# Side-chain swaps in a nanobody against a bacterial mRNA interferase

Target, a bacterial mRNA interferase: MVRGDIYDARLSPVEGSEQAGTRPVVIVSRDAINHNSPVIVVIPLTDAANVRRVYPNNVPIPSGEGGLTLDSVALAGQVRAIAVTRLVRRRGALPPATMSAIDRALRITLDL

Starting nanobody, numbered sequentially along the chain: EVQLAESGGGLVEPGGSLRLSCAASGRTSGILSMGWGRQAPGKQRELVATIRRSGVANYVDSVKGRFTISRDNAKNTVYLQMNSLKPEDTAVYYCNAMYRDSSGDYELSWGQGTQVTVSS

Co-folded model of the target and the binder:
């Protein structure tokens, strides 16, 4: 499991508008963390239909990238730490250009 | 940078058919996929069908076997053939496109919507 991988992950229980259920996530923690820690950092994806407006910290991801079967949007504003035991299965990996957009969305989200 | 225009909505009896069209204009060379979503009163918008530039189509289960998405790449137009319509198909249908903008970033656009009403 490496940075830029898409996994299905169990995200429940949650509160409020947090993304819930089993859904795709992108791994955004550095690989030293991914290989050595029981806790990793991810961004949840939602179906594009759920996104009425695309904000600067949202990243649209077309179907086919990362093994996604539907057009999706990565919600960098919901970046979170999860236990690796929440990962269910790997779907694929995002290409470098999409990960550059993820990087920009994280900088926006975290004011870096 | 991509504008979407839907057409073909209307009032139809249960069991009837409609064909929706969505024409894309603007920077259409960057379009990777097009599709349809729908929003019924009081419900969240849901994806209905998508089609990639390659022609690969995906559908939600509730419309499989009844709806067919197709595209004309030369015209940058997608179609949704809706057969065996049911009252539960009543919704505003929105076209969408996933495309690469002039900066190389992916963008998602939605059209303005076309009303489909299935009623006796």
């Amino acid at each position: 499991m490496v940075r830029g991988d898409i996994y299905d992950a169990r995200l429940s229980p949650v509160e409020g508008s947090e993304q819930a259920g089993t859904r795709p996530v992108v791994i955004v923690s550095r690989d030293a963390i991914n290989h050595n820690s029981p806790v990793i950092v991810v961004i949840p994806l939602t179906d594009a239909a759920n996104v009425r407006r695309v904000y600067p910290n949202n990243v649209p991801i077309p179907s086919g990238e990362g093994g996604l079967t539907l057009d999706s949007v990565a919600l960098a504003g919901q970046v979170r730490a999860i236990a690796v035991t929440r990962l269910v299965r790997r779907r694929g990996a995002l290409p470098p250009a999409t990960m550059s957009a993820i990087d920009r969305a994280l900088r926006i989200t975290l004011d870096l | 940078e991509v504008q979407l225009a839907e057409s073909g909505g209307g009032l139809v009896e249960p069991g009837g058919s409609l064909r929706l069209s969505c024409a894309a204009s603007g920077r259409t060379s960057g379009i990777l996929s097009m599709g349809w979503g729908r929003q019924a009163p009081g419900k969240q918008r849901e994806l209905v069908a998508t089609i990639r530039r390659s022609g690969v189509a995906n559908y939600v289960d509730s419309v499989k076997g009844r709806f067919t998405i197709s595209r004309d790449n030369a015209k940058n137009t997608v179609y949704l053939q809706m057969n065996s319509l049911k009252p539960e198909d009543t919704a505003v249908y929105y076209c969408n496109a996933m495309y690469r903008d002039s900066s190389g970033d992916y963008e998602l656009s939605w059209g303005q919507g076309t009303q489909v009403t299935v009623s006796s």

All structures and binding changes here come from a computational model, not from experiments.

## M98N

The nanobody's M98, in CDR3, packs against target residues P60, I61, P62 and D71. With asparagine there, computed binding goes down sharply. The model finds no reliable pose, probably because a short polar amide is a poor partner for a largely nonpolar, proline-rich patch. Methionine stays.

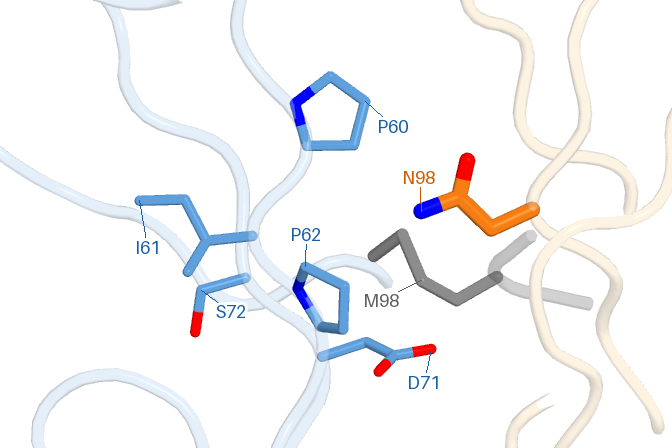
M98N beside target P60, I61, P62 and D71, with the old side chain gray, the new one orange and target residues blue. Each close-up shows one of several predicted models, with close polar atoms joined by dashes; only those that persist from model to model count as bonds in the text.

## Y106F and E107P

In CDR3, Y106 lies against target P60, P62, E65 and T98 and hydrogen bonds to E65, while E107 only grazes P60. This variant is expected to be a much weaker binder and is dropped. Its placement is uncertain. Phenylalanine lacks the hydroxyl and proline restricts the backbone, so either swap could be responsible.

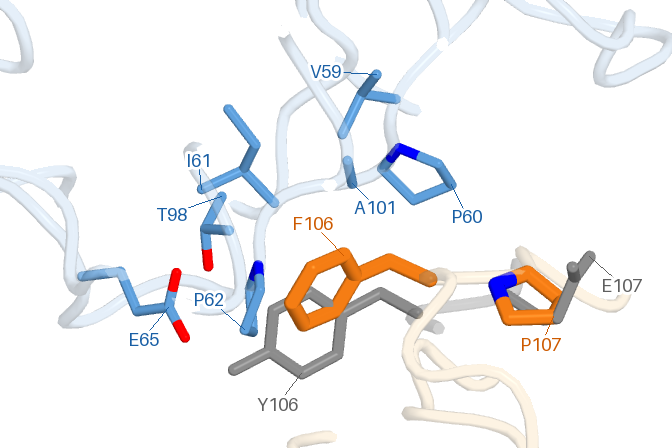
Y106F and E107P overlaid on the earlier pose, near target P60, P62, E65 and T98.

## N58L and M98W

N58 in CDR2 brushes target T69, and M98 sits on the patch around P60 and P62. The pair brings a large predicted loss, so the starting design remains the best so far. No dependable pose emerges. Tryptophan may be too bulky for the patch, though N58L could also contribute.

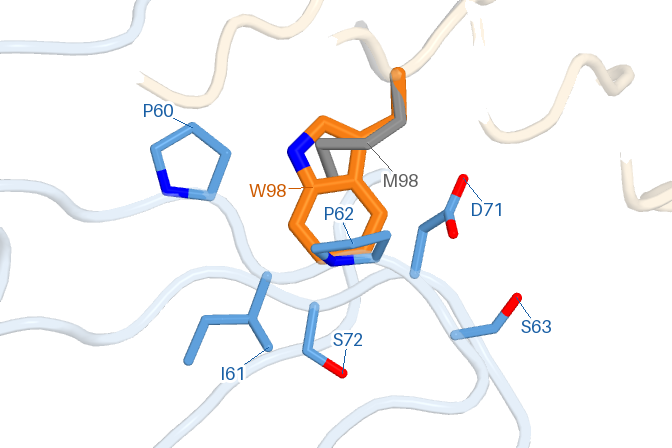
M98W overlaid on the earlier pose, near target P60, I61, P62 and D71.

## M98I

This swap changes only the methionine that covers target P60, I61, P62 and D71. It is predicted to be beneficial, making this the best design so far.

I98 keeps all those contacts except I61. The nanobody's L47 gains packing on target A48 and D71, and its N58 gains a hydrogen bond to S63. Meanwhile S33 loses its bond to target D71, and Y106 lets go of E65. A compact, branched hydrophobe plausibly sits on the prolines better than flexible methionine or polar asparagine.

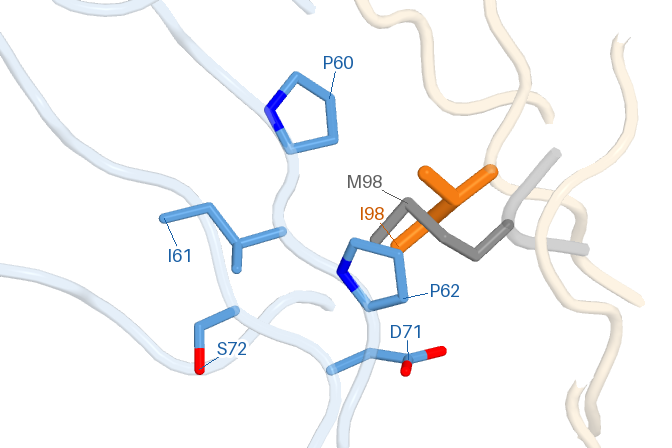
M98I with target P60, I61, P62, D71 and S72.

## S33D and S103H

S33 in CDR1 now makes only glancing contact with target P62 and D71, and S103 in CDR3 has no steady partner. By the model, the variant is far less likely to bind, and neither swap is kept. There is no trustworthy pose to inspect. Repulsion between the new aspartate and target D71 is a reasonable suspect, but the histidine is not tested separately.

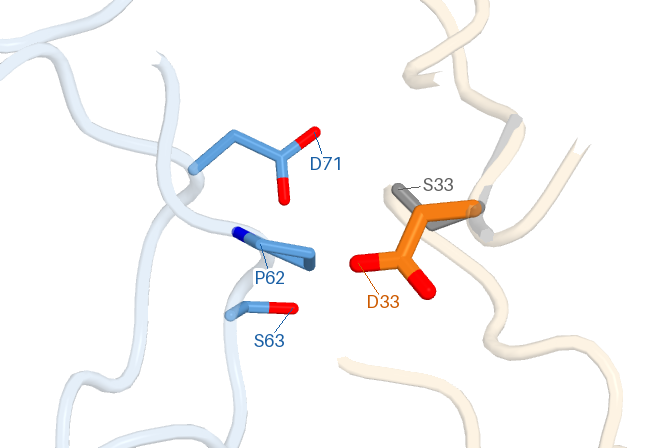
S33D overlaid on the earlier pose, near target P62, S63 and D71.

## N96Y and Y106M

Both swaps are in CDR3. N96 hardly reaches target D71, while Y106 now packs on P60 and hydrogen bonds to T98. Computed binding goes up, and both swaps join I98 in the best design so far.

Y96 packs against target D71 and hydrogen bonds to it, and M106 spreads over V59, P60 and P62. The nanobody's S33 regains its bond to D71, L108 picks up target V51, and W110 picks up target R52. The L47 contact with D71 and the N58 bond to S63 disappear. A longer donor for the carboxylate and a pliable hydrophobe for the prolines both make chemical sense, but the credit cannot be divided.

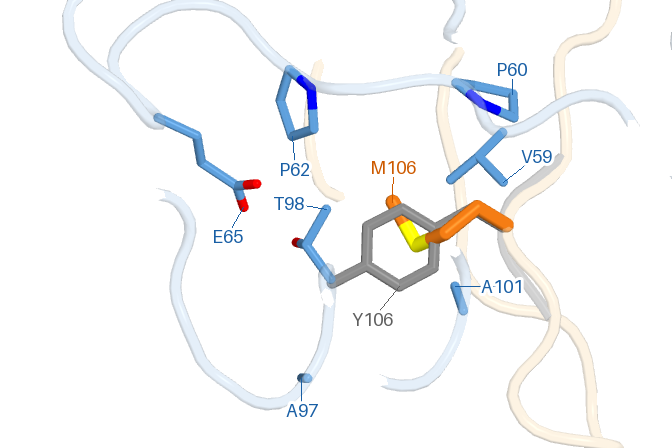
Y106M with target V59, P60, P62, E65 and T98.

## S33T

The nanobody's S33 hydrogen bonds to target D71. With threonine in its place, the design is expected to be a stronger binder, so T33 is carried forward.

The bond survives and the residue now also packs on target P62. Nearby, the nanobody's T50 shifts its packing from D71 to L70. Threonine seems to suit this boundary by offering a hydroxyl to the acid and a methyl to the proline, a combination that neither serine nor aspartate provides.

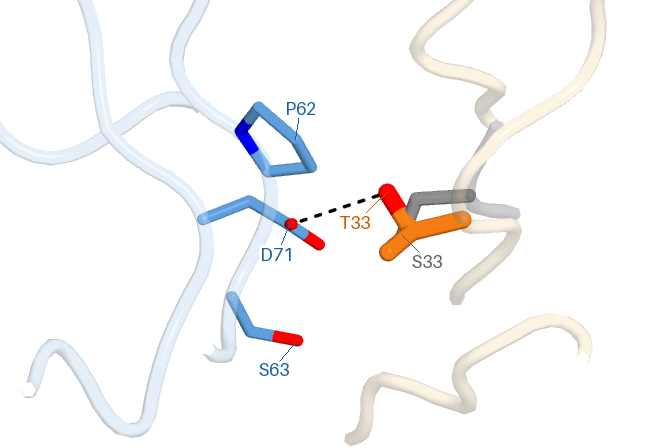
S33T with target P62, S63 and D71.

## L108W

L108 in CDR3 rests on target V54 and P60. Tryptophan is predicted to be strongly deleterious, and leucine stays. The model cannot place the variant with confidence. Since both side chains are hydrophobic, the likely problem is that a broad, rigid indole does not fit.

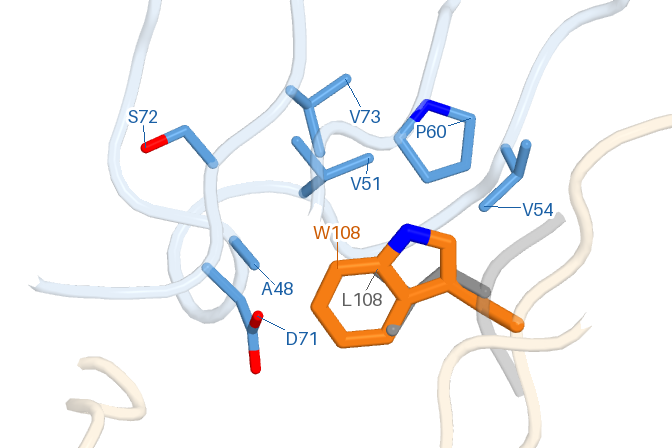
L108W among target A48, V51, V54, P60 and V73.

## L32T and R52G

The nanobody's L32 (CDR1) packs on target P62, and its R52 (CDR2) on S63. Computed binding falls steeply, so the pair is discarded. T32 scarcely reaches the proline, G52 has no steady contact, and T50 loses its packing on target L70. Thinner coverage of this target loop probably explains the loss, though each swap's share is unknown.

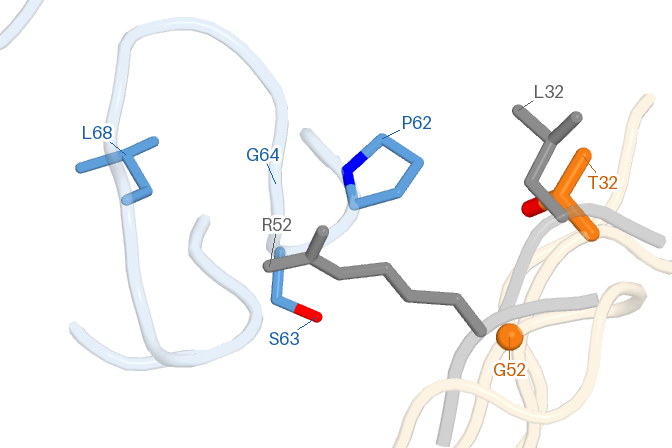
R52G and L32T near target P62, S63, G64 and L68.

## M106R and E107P

The nanobody's M106 covers target V59, P60 and P62, and E107 lightly touches V54 and P60. The result is a large predicted loss, leaving the best design so far unchanged.

R106 forms a salt bridge with target E65, hydrogen bonds to T98 and packs on P60 and T98, but leaves V59 and P62. P107 just grazes P60. The nanobody's T33 and T50 both lose their hydrogen bonds to target D71, although T50 gains one to S63. The salt bridge apparently cannot make up for this. E107P appears in both this variant and the Y106F one, so the proline is also a suspect.

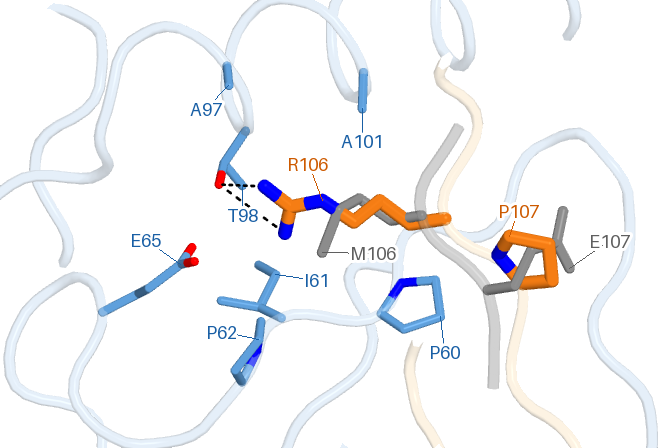
M106R and E107P near target P60, P62, E65 and T98.

## R52K and R100Q

The nanobody's R52 leans on target S63, while R100 in CDR3 barely meets A97. This variant is expected to be a far weaker binder and is set aside.

K52 hydrogen bonds to the backbone of target S63, and Q100 has no stable contact. L32 and T33 both come off target P62, and T33 loses its bond to D71. That loosening of CDR1 may be the cost, but the contacts do not show which swap causes it.

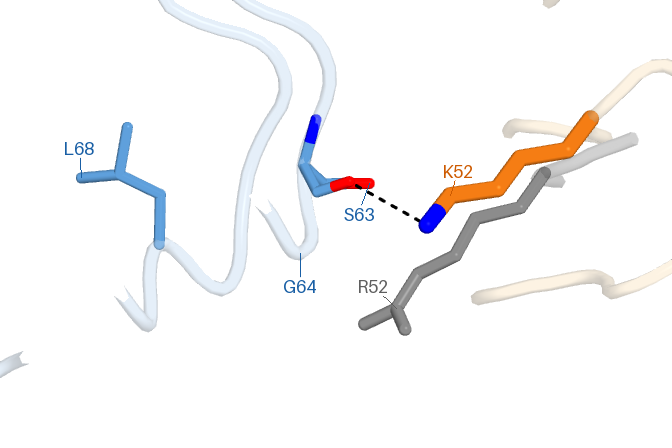
R52K with target S63, G64 and L68.

## L32V

The nanobody's L32 sits against target P62. Shortening it to valine is predicted to be about neutral, and leucine is retained. V32 still packs on the proline, although the nanobody's R52 slips off target S63 and M106 off V59. A smaller hydrophobe seems sufficient here.

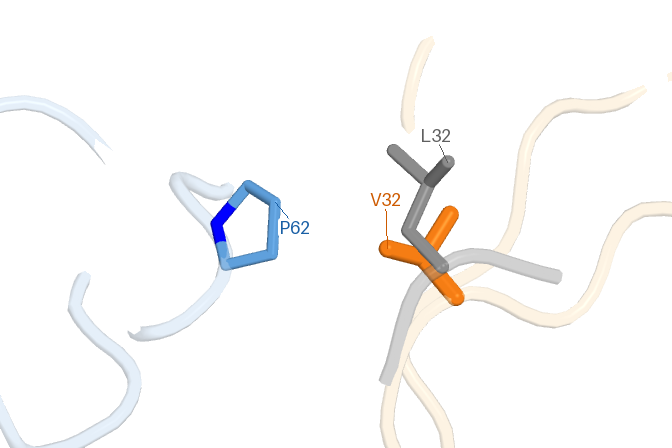
L32V beside target P62.

## R100T and L108F

In CDR3, R100 skims target A97, and L108 packs on V54 and P60. The model makes this variant much less likely to bind, so it goes no further. No convincing pose is found. A poor aromatic fit at 108 would agree with L108W, but losing R100 could matter too, as it is also replaced in the R52K variant.

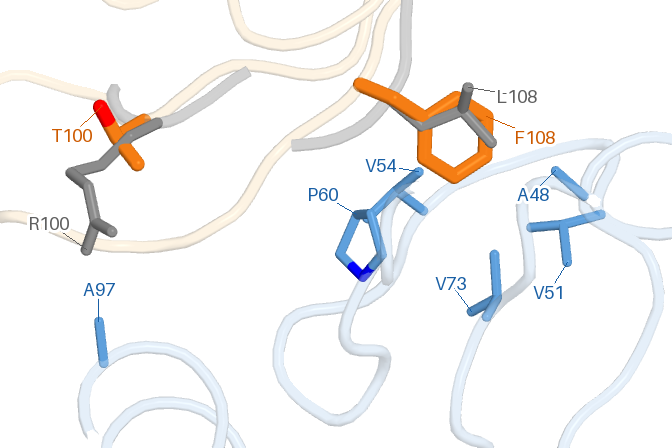
L108F and R100T near target V51, V54, P60 and A97.

## Y96H

The nanobody's Y96 both packs on and hydrogen bonds to target D71. With histidine, computed binding is essentially unchanged, and tyrosine stays.

H96 keeps the bond without the packing. The nanobody's T50 trades its hydrogen bond to D71 for packing, its R52 gains target G64, and L47 loses target A48. Reaching D71 with a donor may matter more than which ring carries it.

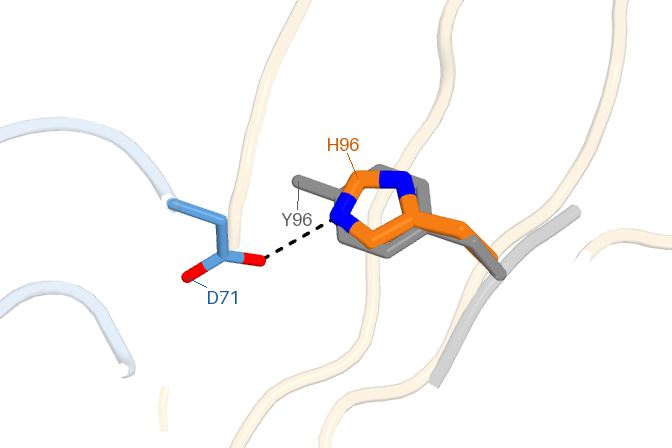
Y96H beside target D71.

## T50D and R52L

In CDR2, T50 packs on target L70 and hydrogen bonds to D71, and R52 packs on S63. Together the swaps are predicted to be highly deleterious, and neither is adopted.

D50 hydrogen bonds to target S63 but puts its negative charge next to D71, while L52 barely reaches S63. The nanobody's T33 loses its D71 bond and its P62 packing, despite new contacts elsewhere, such as V60 on target L70. Replacing a donor to D71 with an acid is a likely cause, though removing the arginine may add to it.

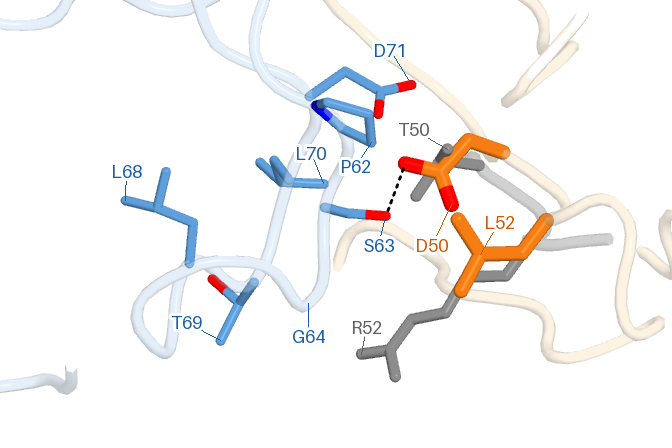
T50D and R52L near target S63, L70 and D71.

## E107D and L108M

The nanobody's E107 is in faint contact with target V54 and P60, and L108 packs on both. Computed binding stays about level, so the best design so far stands.

D107 remains peripheral, while M108 extends its packing to target A48 and V51. A flexible chain appears to fit where tryptophan does not, although the extra contacts bring no clear predicted gain for the pair.

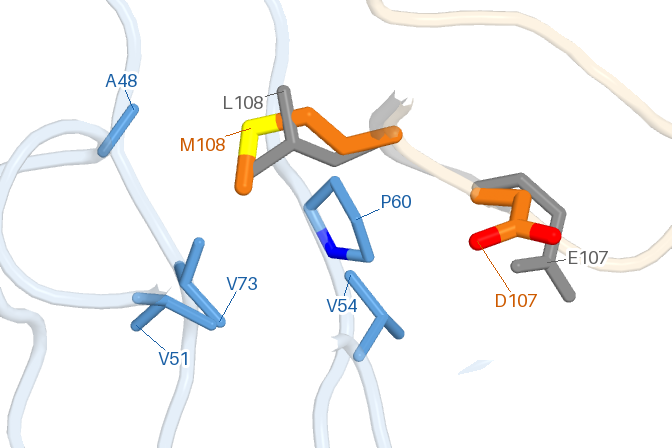
L108M and E107D near target A48, V51, V54 and P60.

## What the predictions favor

The best design overall carries S33T, N96Y, M98I and Y106M. It has a confident modelled interface and is expected to be a much stronger binder than the start.

Final nanobody: EVQLAESGGGLVEPGGSLRLSCAASGRTSGILTMGWGRQAPGKQRELVATIRRSGVANYVDSVKGRFTISRDNAKNTVYLQMNSLKPEDTAVYYCYAIYRDSSGDMELSWGQGTQVTVSS

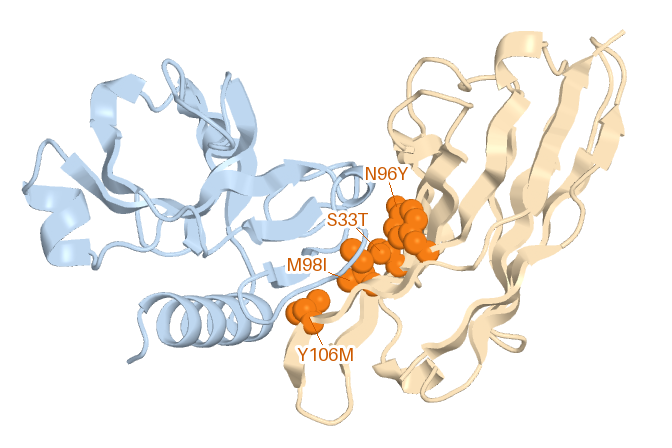
The final complex, with the target pale blue, the nanobody pale orange and the changed side chains as orange spheres.

The predictions favor aliphatic side chains over the target's P60 and P62. On the nanobody, that means isoleucine at 98, leucine or valine at 32, and methionine at 106, which is supported only together with Y96. Position 108, against target V54 and P60, accepts leucine or, alongside D107, methionine.

Target D71 is best met with neutral hydrogen-bond donors: threonine at 33 and 50, and tyrosine or histidine at 96. Around this core, the nanobody's D105 forms a salt bridge with target R104, and framework residues L47 and W110 pack around target A49. These positions are never varied, so their importance is untested.

Single swaps argue against asparagine at 98 and tryptophan at 108. Paired swaps argue, less conclusively, against acids at 33 or 50, tryptophan at 98, phenylalanine at 108, proline at 107, and replacing the nanobody's R52 or R100. A new salt bridge or hydrogen bond is no guarantee of a predicted gain, especially when the contacts to target P62 and D71 loosen.